# Review of a minibinder against oyster CARD11

The binder covered a largely helical surface of caspase recruitment domain-containing protein 11 (CARD11) from the Pacific oyster, Crassostrea gigas. Tyrosine, histidine and proline rings offered nonpolar contact there, alongside charged lysine, arginine and acidic side chains. All structures and changes in binding described here came from computation, and none was checked by experiment.

Target sequence: MSDDEEKDIFEELIERKRYKIVKYINAQVFFDKLREVKVLSMDDTQEISSKPTRRQQAGYFLDILQTKGDNGVKKFLEILEWEYPHVFKDVTNKDAREPPTDYLKHRERGYKHMGRPGRWG

Starting binder, 80 residues: SIDELLEDIDNMMRVMDPETRSYLRQIRELARALRSGSMSNEEILRRLRQVKASVRNMSGNPREILEYMIDDIMELARAQ

Structure prediction before any mutation:
Amino acid sequence: MSDDEEKDIFEELIERKRYKIVKYINAQVFFDKLREVKVLSMDDTQEISSKPTRRQQAGYFLDILQTKGDNGVKKFLEILEWEYPHVFKDVTNKDAREPPTDYLKHRERGYKHMGRPGRWG
Amino acid sequence: SIDELLEDIDNMMRVMDPETRSYLRQIRELARALRSGSMSNEEILRRLRQVKASVRNMSGNPREILEYMIDDIMELARAQ
């Protein structure tokens, strides 16, 4: 109760921009890193993936992220900065920085394992 | 809105790889043409379809983002 002046980072940054975040993100982009740093569990990723559309998966992912505290939001923002710089700018009002070279090399290998993009129509 | 989309394009342009930036410049030109009326909507749609076809050869997340932006501009062009 003495922390009424503390800010809820999820409400101040994420919830205010929920529409923009859900419009662009693929929740699966976040799974490997957020599991590595223990923000998401295996059960979390299975539950998110059970939703039938990308937008529903993104929305549910944010609902779960809300339960993970400020550290979870900070880890989400790191990935958002590197993968969705336009969304990161809108959410934080800070310009995205270039990802570290090690991240770019790791990400390239990860993209190759995602398989072919789905066909439309 | 078209102005919001143009801002999104500029925010990505600062940090994306050269291939993605090349597509972003093409998309930005077409969005500006839509806003100004300097090109017919039919021609804007035709060019956007060509850009989208080229973008499909990209891998990973940047391709998906570019496709969403292209689809947004096409939707705006059809509504006008």

The starting design met the target mainly through helices 1 and 4. Each step mutated the incumbent, meaning the best design up to that point. All mutations were in the binder.

Step 1. Applied to the starting design, Asn11 to Leu and Val15 to Phe were predicted to disfavor binding heavily. On helix 1, Asn11 had rested against the target's His86 and Lys89, and Val15 against its Pro85 and Ala96. The variant could not be placed reliably, so its contacts were unknown. A phenyl ring may have been too large for the valine's place, but the loss of the polar asparagine could also have mattered.

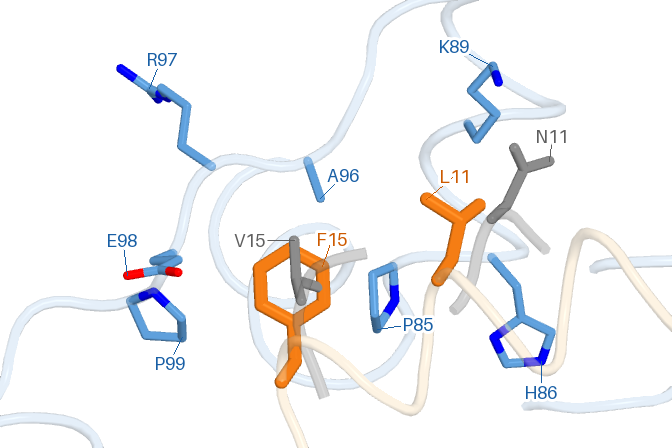
Val15 to Phe and Asn11 to Leu, with old side chains in gray, new ones in orange, and target residues including Pro85, His86, Lys89 and Ala96 in blue. In every panel, a dashed line is a polar contact in that particular model; the discussion ignores those that don't recur across predictions.

Step 2. With Leu5 to Phe, computed binding came out far weaker than for the incumbent. Leu5, on helix 1, had only grazed the target's Tyr24, and the variant had no dependable bound position. So slight a contact did not explain the loss, although a rigid ring might have disturbed the binder's own packing.

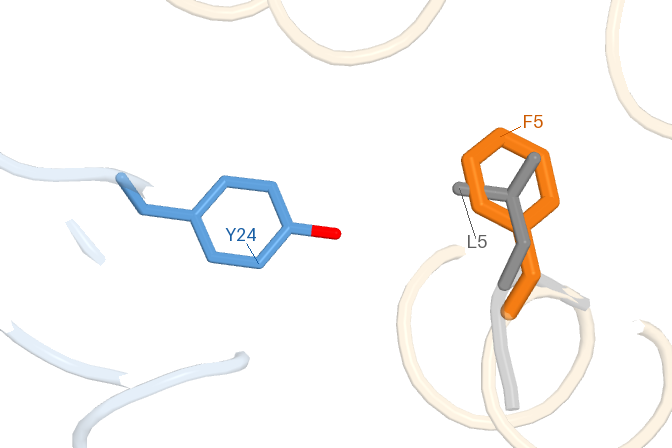
Leu5 to Phe beside the target's Tyr24.

Step 3. The Met16 to Leu variant was expected to bind the target less avidly than the incumbent. From the loop after helix 1, Met16 had lain against the target's Pro85, whereas leucine kept no lasting contact. Both side chains are hydrophobic, which suggested that methionine's longer, more flexible chain was needed to reach the proline.

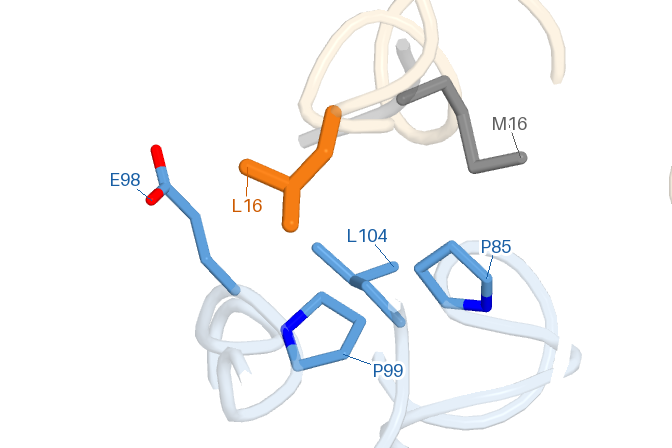
Met16 to Leu with the target's Pro85, Glu98, Pro99 and Leu104.

Step 4. Together, Glu4 to Gln and Arg63 to Ser were predicted to favor binding, and both were carried forward in a new incumbent. On helix 1, Glu4 had made no persistent contact, while Gln4 brushed the target's Lys20 and Asp90. Position 63, on helix 4, had no steady contact before or after, and the binder's Asn61 lost its hydrogen bond to the backbone of the target's Glu83. Removing a negative charge near Asp90 may have eased repulsion, but neither mutation was tried alone, so neither could be credited.

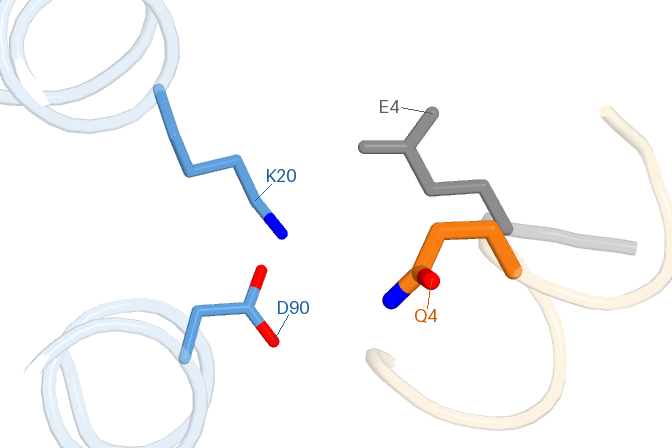
Glu4 to Gln with the target's Lys20 and Asp90.

Step 5. With Gly60 to Gln, modelled binding fell far below the incumbent's. Gly60, in the loop leading into helix 4, had made only glancing contact with the target's Tyr111, and the variant's placement was uncertain. Glycine permits backbone angles that strain other residues, so glutamine may have distorted the turn or simply lacked room.

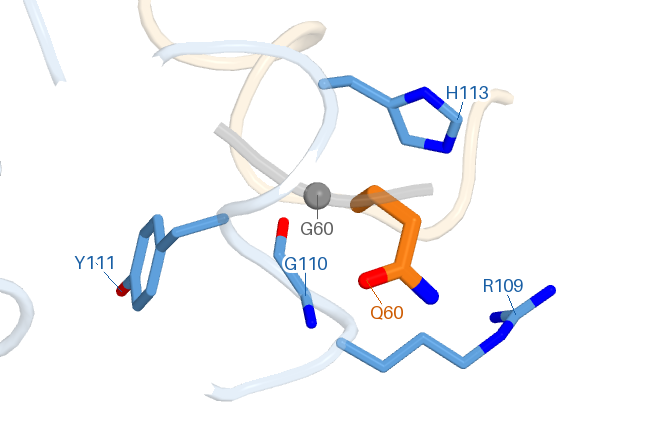
Gly60 to Gln with the target's Arg109, Gly110, Tyr111 and His113.

Step 6. The variant with Asn11 to Ser and Tyr68 to Phe was expected to bind far less avidly than the incumbent. The shorter Ser11 still met the target's His86 but no longer reached its Lys89. On helix 4, Phe68 stayed against the target's Tyr24 and Arg54 but lacked the hydroxyl to hydrogen bond with that arginine. Either loss could have been responsible. Gains elsewhere did not compensate: the binder's Glu64 formed a salt bridge with Arg54, and its Asn61 regained the bond to the backbone of the target's Glu83.

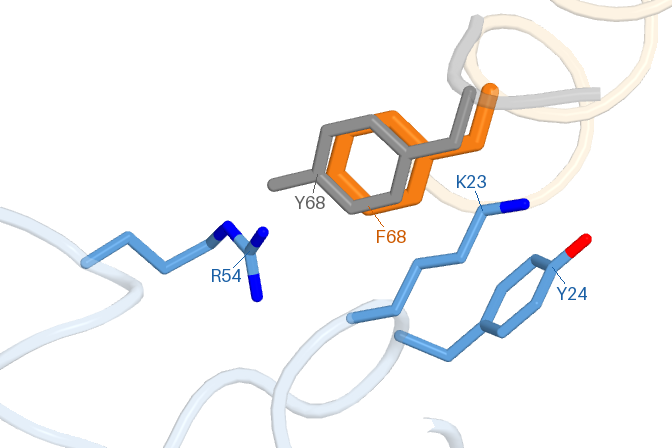
Tyr68 to Phe with the target's Lys23, Tyr24 and Arg54.

Step 7. Applied to the incumbent, Val15 to Tyr and Pro62 to Tyr strongly disfavored predicted binding. Val15 had nestled against the target's Pro85, Ala96 and Arg97, and Pro62, near the start of helix 4, against its Tyr111. No trustworthy complex emerged. As in step 1, a ring at position 15 may have been too bulky, though replacing a proline that suited the start of a helix was another possible cause.

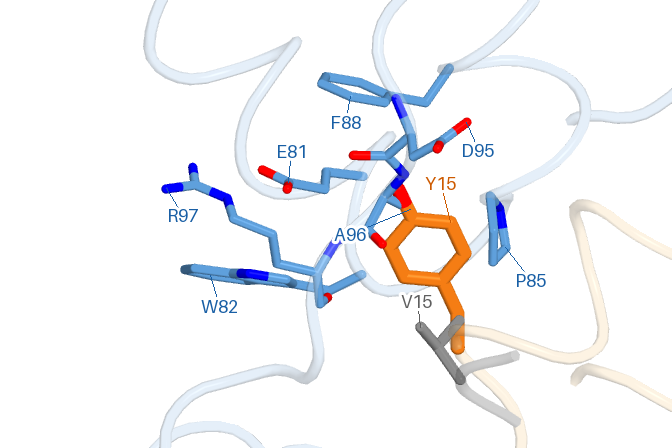
Val15 to Tyr, laid onto the earlier design's pose, with target residues including Trp82, Pro85, Phe88, Ala96 and Arg97.

Step 8. With Arg14 to Lys and Met69 to Gln, computed binding came out much weaker than for the incumbent. Arg14, on helix 1, had formed a salt bridge with the target's Asp95, while Met69, on helix 4, had lain against its Tyr24 and His86. The new contacts could not be established. Lysine keeps the charge with less reach, and glutamine brings a polar amide to a spot that held a nonpolar chain, so either might have hurt.

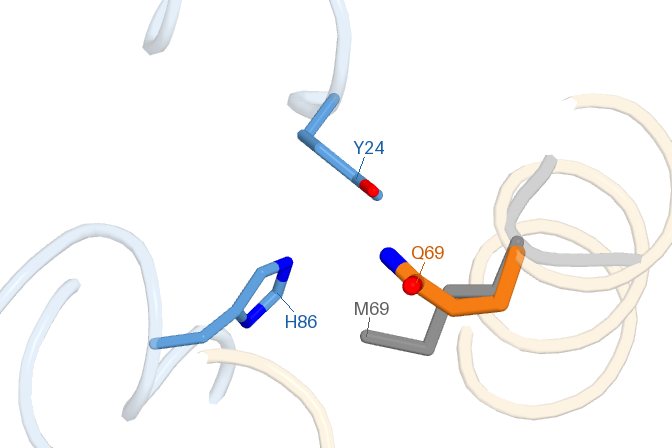
Met69 to Gln, laid onto the earlier design's pose, with the target's Tyr24 and His86.

Step 9. The Met69 to Phe variant was predicted to bind far less avidly than the incumbent. Methionine had fitted against the target's Tyr24 and His86, but with phenylalanine the binder found no convincing position. Hydrophobicity alone was apparently not enough, and the site probably needed a chain that could bend around those rings.

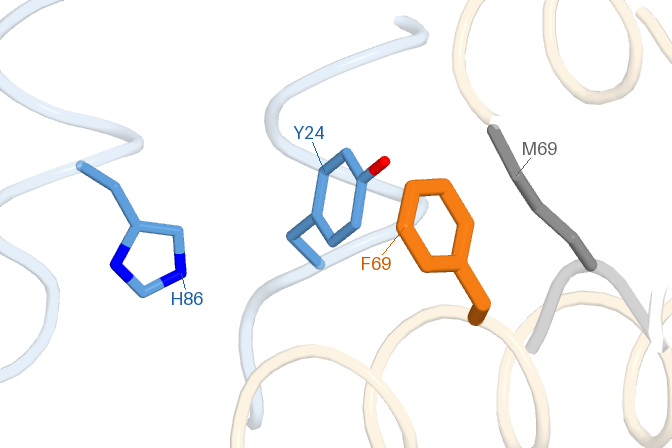
Met69 to Phe with the target's Tyr24 and His86.

Step 10. Asn61 to Gln was predicted to disfavor binding sharply relative to the incumbent. At the start of helix 4, Asn61 had touched the target's Val29, Tyr84 and Tyr111 and hydrogen bonded to its Glu83 and Tyr84. The variant's bound arrangement was unresolved. Glutamine carries the same amide one methylene farther out, which suggested that these bonds depended on exact reach.

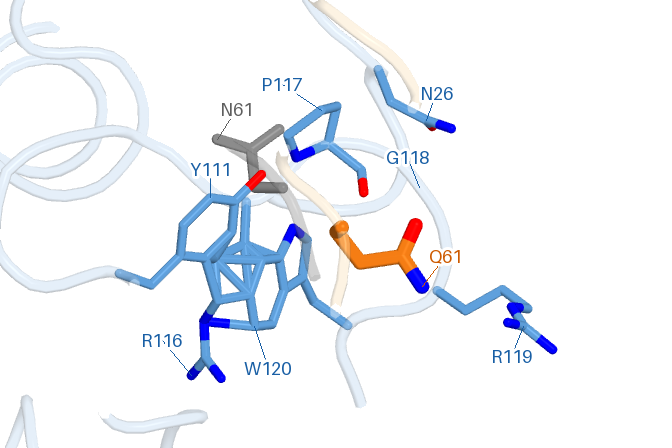
Asn61 to Gln with target residues including Asn26, Tyr111, Arg116 and Trp120.

Step 11. With Met12 to Tyr, modelled binding was far weaker than for the incumbent. Met12, on helix 1, had leaned on the target's His86, and no reliable placement was found for the variant. As at position 69, a stiff aromatic ring may have crowded a space that flexible methionine could fill.

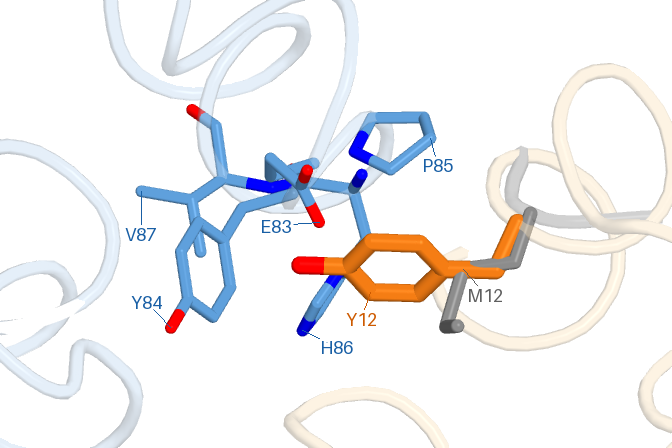
Met12 to Tyr, laid onto the earlier design's pose, with target residues Glu83 through Val87.

Step 12. The variant with Leu5 to Tyr and Asn61 to Asp was expected to bind much less avidly than the incumbent. Leu5 had skimmed the target's Tyr24, and Asn61 had hydrogen bonded to its Glu83 and Tyr84. The new complex was too uncertain to interpret. Aspartate would replace a hydrogen bond donor with a negative charge beside Glu83, but a ring at position 5 had already fared badly alone, so both mutations were suspect.

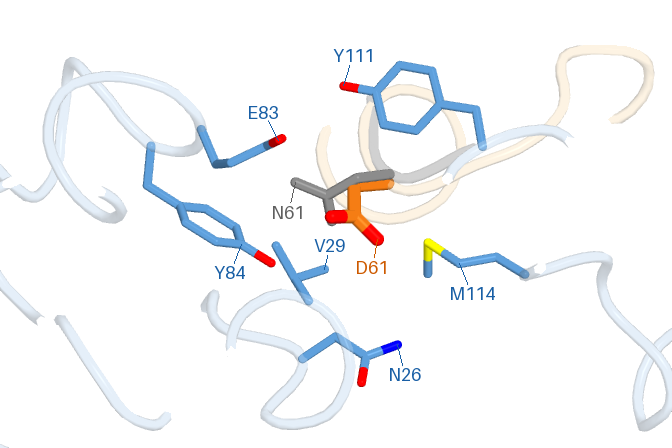
Asn61 to Asp, laid onto the earlier design's pose, with target residues including Val29, Glu83, Tyr84 and Tyr111.

Step 13. Applied to the incumbent, Tyr68 to Ile was predicted to favor binding, and it was carried forward. Tyrosine had lain against the target's Tyr24 and Arg54 and hydrogen bonded to the latter. Isoleucine kept Tyr24, gave up Arg54 and met the target's Lys23 instead. Its compact, branched chain may have fitted better against the Tyr24 ring and the lysine's hydrocarbon stem. The bond to Arg54 was thus dispensable here, which cautioned against blaming step 6 on its loss alone.

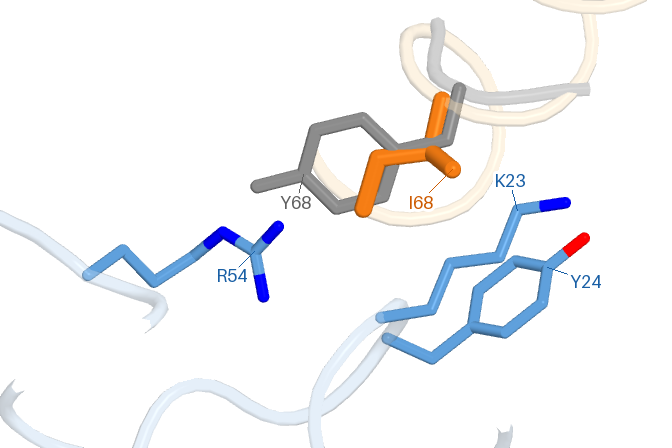
Tyr68 to Ile with the target's Lys23, Tyr24 and Arg54.

Step 14. With Asp8 to Tyr and Ser63 to Ala, computed binding came out far weaker than for the new incumbent. On helix 1, Asp8 had formed a salt bridge with the target's Lys20 and touched its His86, though close to the like charge of its Asp90. Tyr8 contacted those residues and the target's Tyr24, but without the salt bridge. The binder also shifted, so that its Asn11 left the target's His86 and Lys89, and its Met12 left the target's Pro85. Position 63 still made no regular contact, leaving tyrosine the likelier, though unproven, cause.

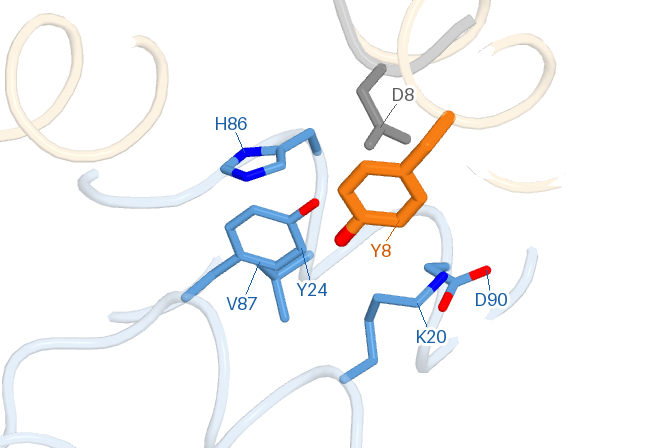
Asp8 to Tyr with the target's Lys20, Tyr24, His86, Val87 and Asp90.

Step 15. The Glu64 to Ser variant was expected to bind about as well as the incumbent, which was retained. On helix 4, Glu64 had hydrogen bonded to the target's Asn26, whereas serine only just reached its Arg54. That bond probably contributed little, as is common when water can take a polar partner's place.

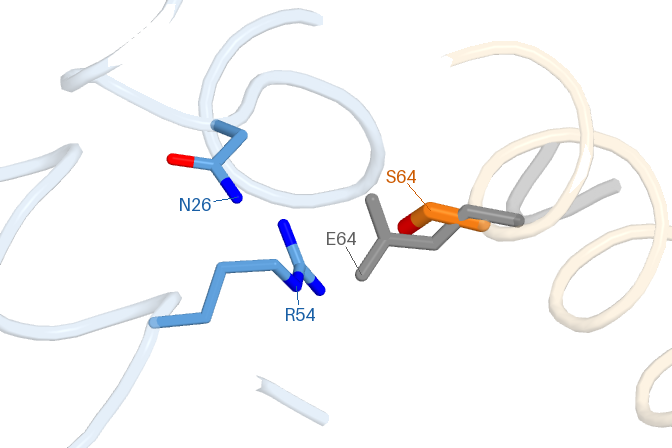
Glu64 to Ser with the target's Asn26 and Arg54.

Step 16. Applied to the incumbent, Val15 to Gly and Ile68 to Asp severely disfavored predicted binding. Val15 had sat against the target's Pro85 and its loop from Ala96 to Glu98, and Ile68 against its Lys23 and Tyr24. The variant could not be positioned with any assurance. Glycine removes the side chain and loosens helices, while aspartate puts a charge into a nonpolar contact, so either could have done the damage.

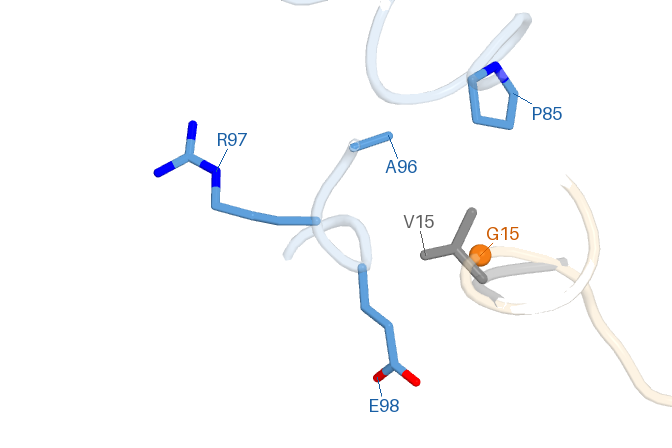
Val15 to Gly, laid onto the earlier design's pose, with the target's Pro85, Ala96, Arg97 and Glu98.

The best design overall came from step 13 and carried Glu4 to Gln, Arg63 to Ser and Tyr68 to Ile. It was predicted to bind far better than the start, and its interface was modelled with confidence.

Final binder: SIDQLLEDIDNMMRVMDPETRSYLRQIRELARALRSGSMSNEEILRRLRQVKASVRNMSGNPSEILEIMIDDIMELARAQ

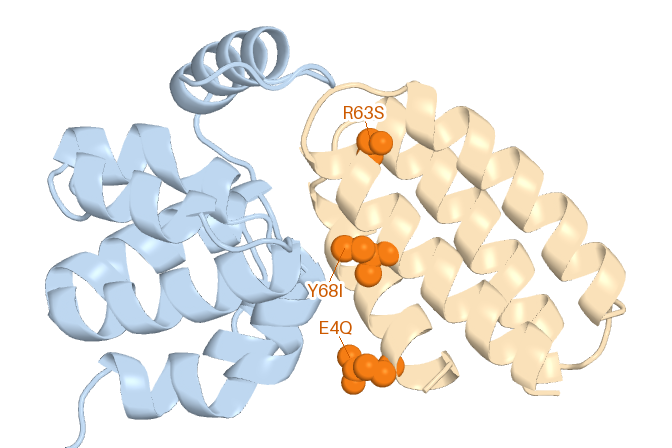
The whole final complex, with the target in pale blue, the binder in pale orange and the side chains that differ from the start as orange spheres.

The predictions favored a binder that covered the target's Tyr24, Tyr84, Pro85 and His86 with nonaromatic hydrophobic side chains: flexible methionines at binder positions 12, 16 and 69, a small valine at 15, and isoleucines at 65 and 68. They also favored asparagine at 61, whose short amide reached the target's Glu83 and Tyr84, and the neutral pair of Gln4 and Ser63. Around this core, the binder's Asp8, Arg14 and Asp72 formed salt bridges with the target's Lys20, Asp95 and Lys23, respectively, and the binder's Asn11 met the target's His86 and Lys89. Binder position 64 accepted glutamate or serine. Ile65 and Asp72 were never varied, and positions 8, 11, 14, 15 and 62 changed only alongside others, so their needs were less certain.

The predictions argued most clearly against aromatic rings at binder positions 5, 12 and 69, glutamine in place of Gly60 or Asn61, and a shorter chain at 16. More tentatively, they disfavored a ring at 8, a ring or glycine at 15, and a negative charge at 61 or 68.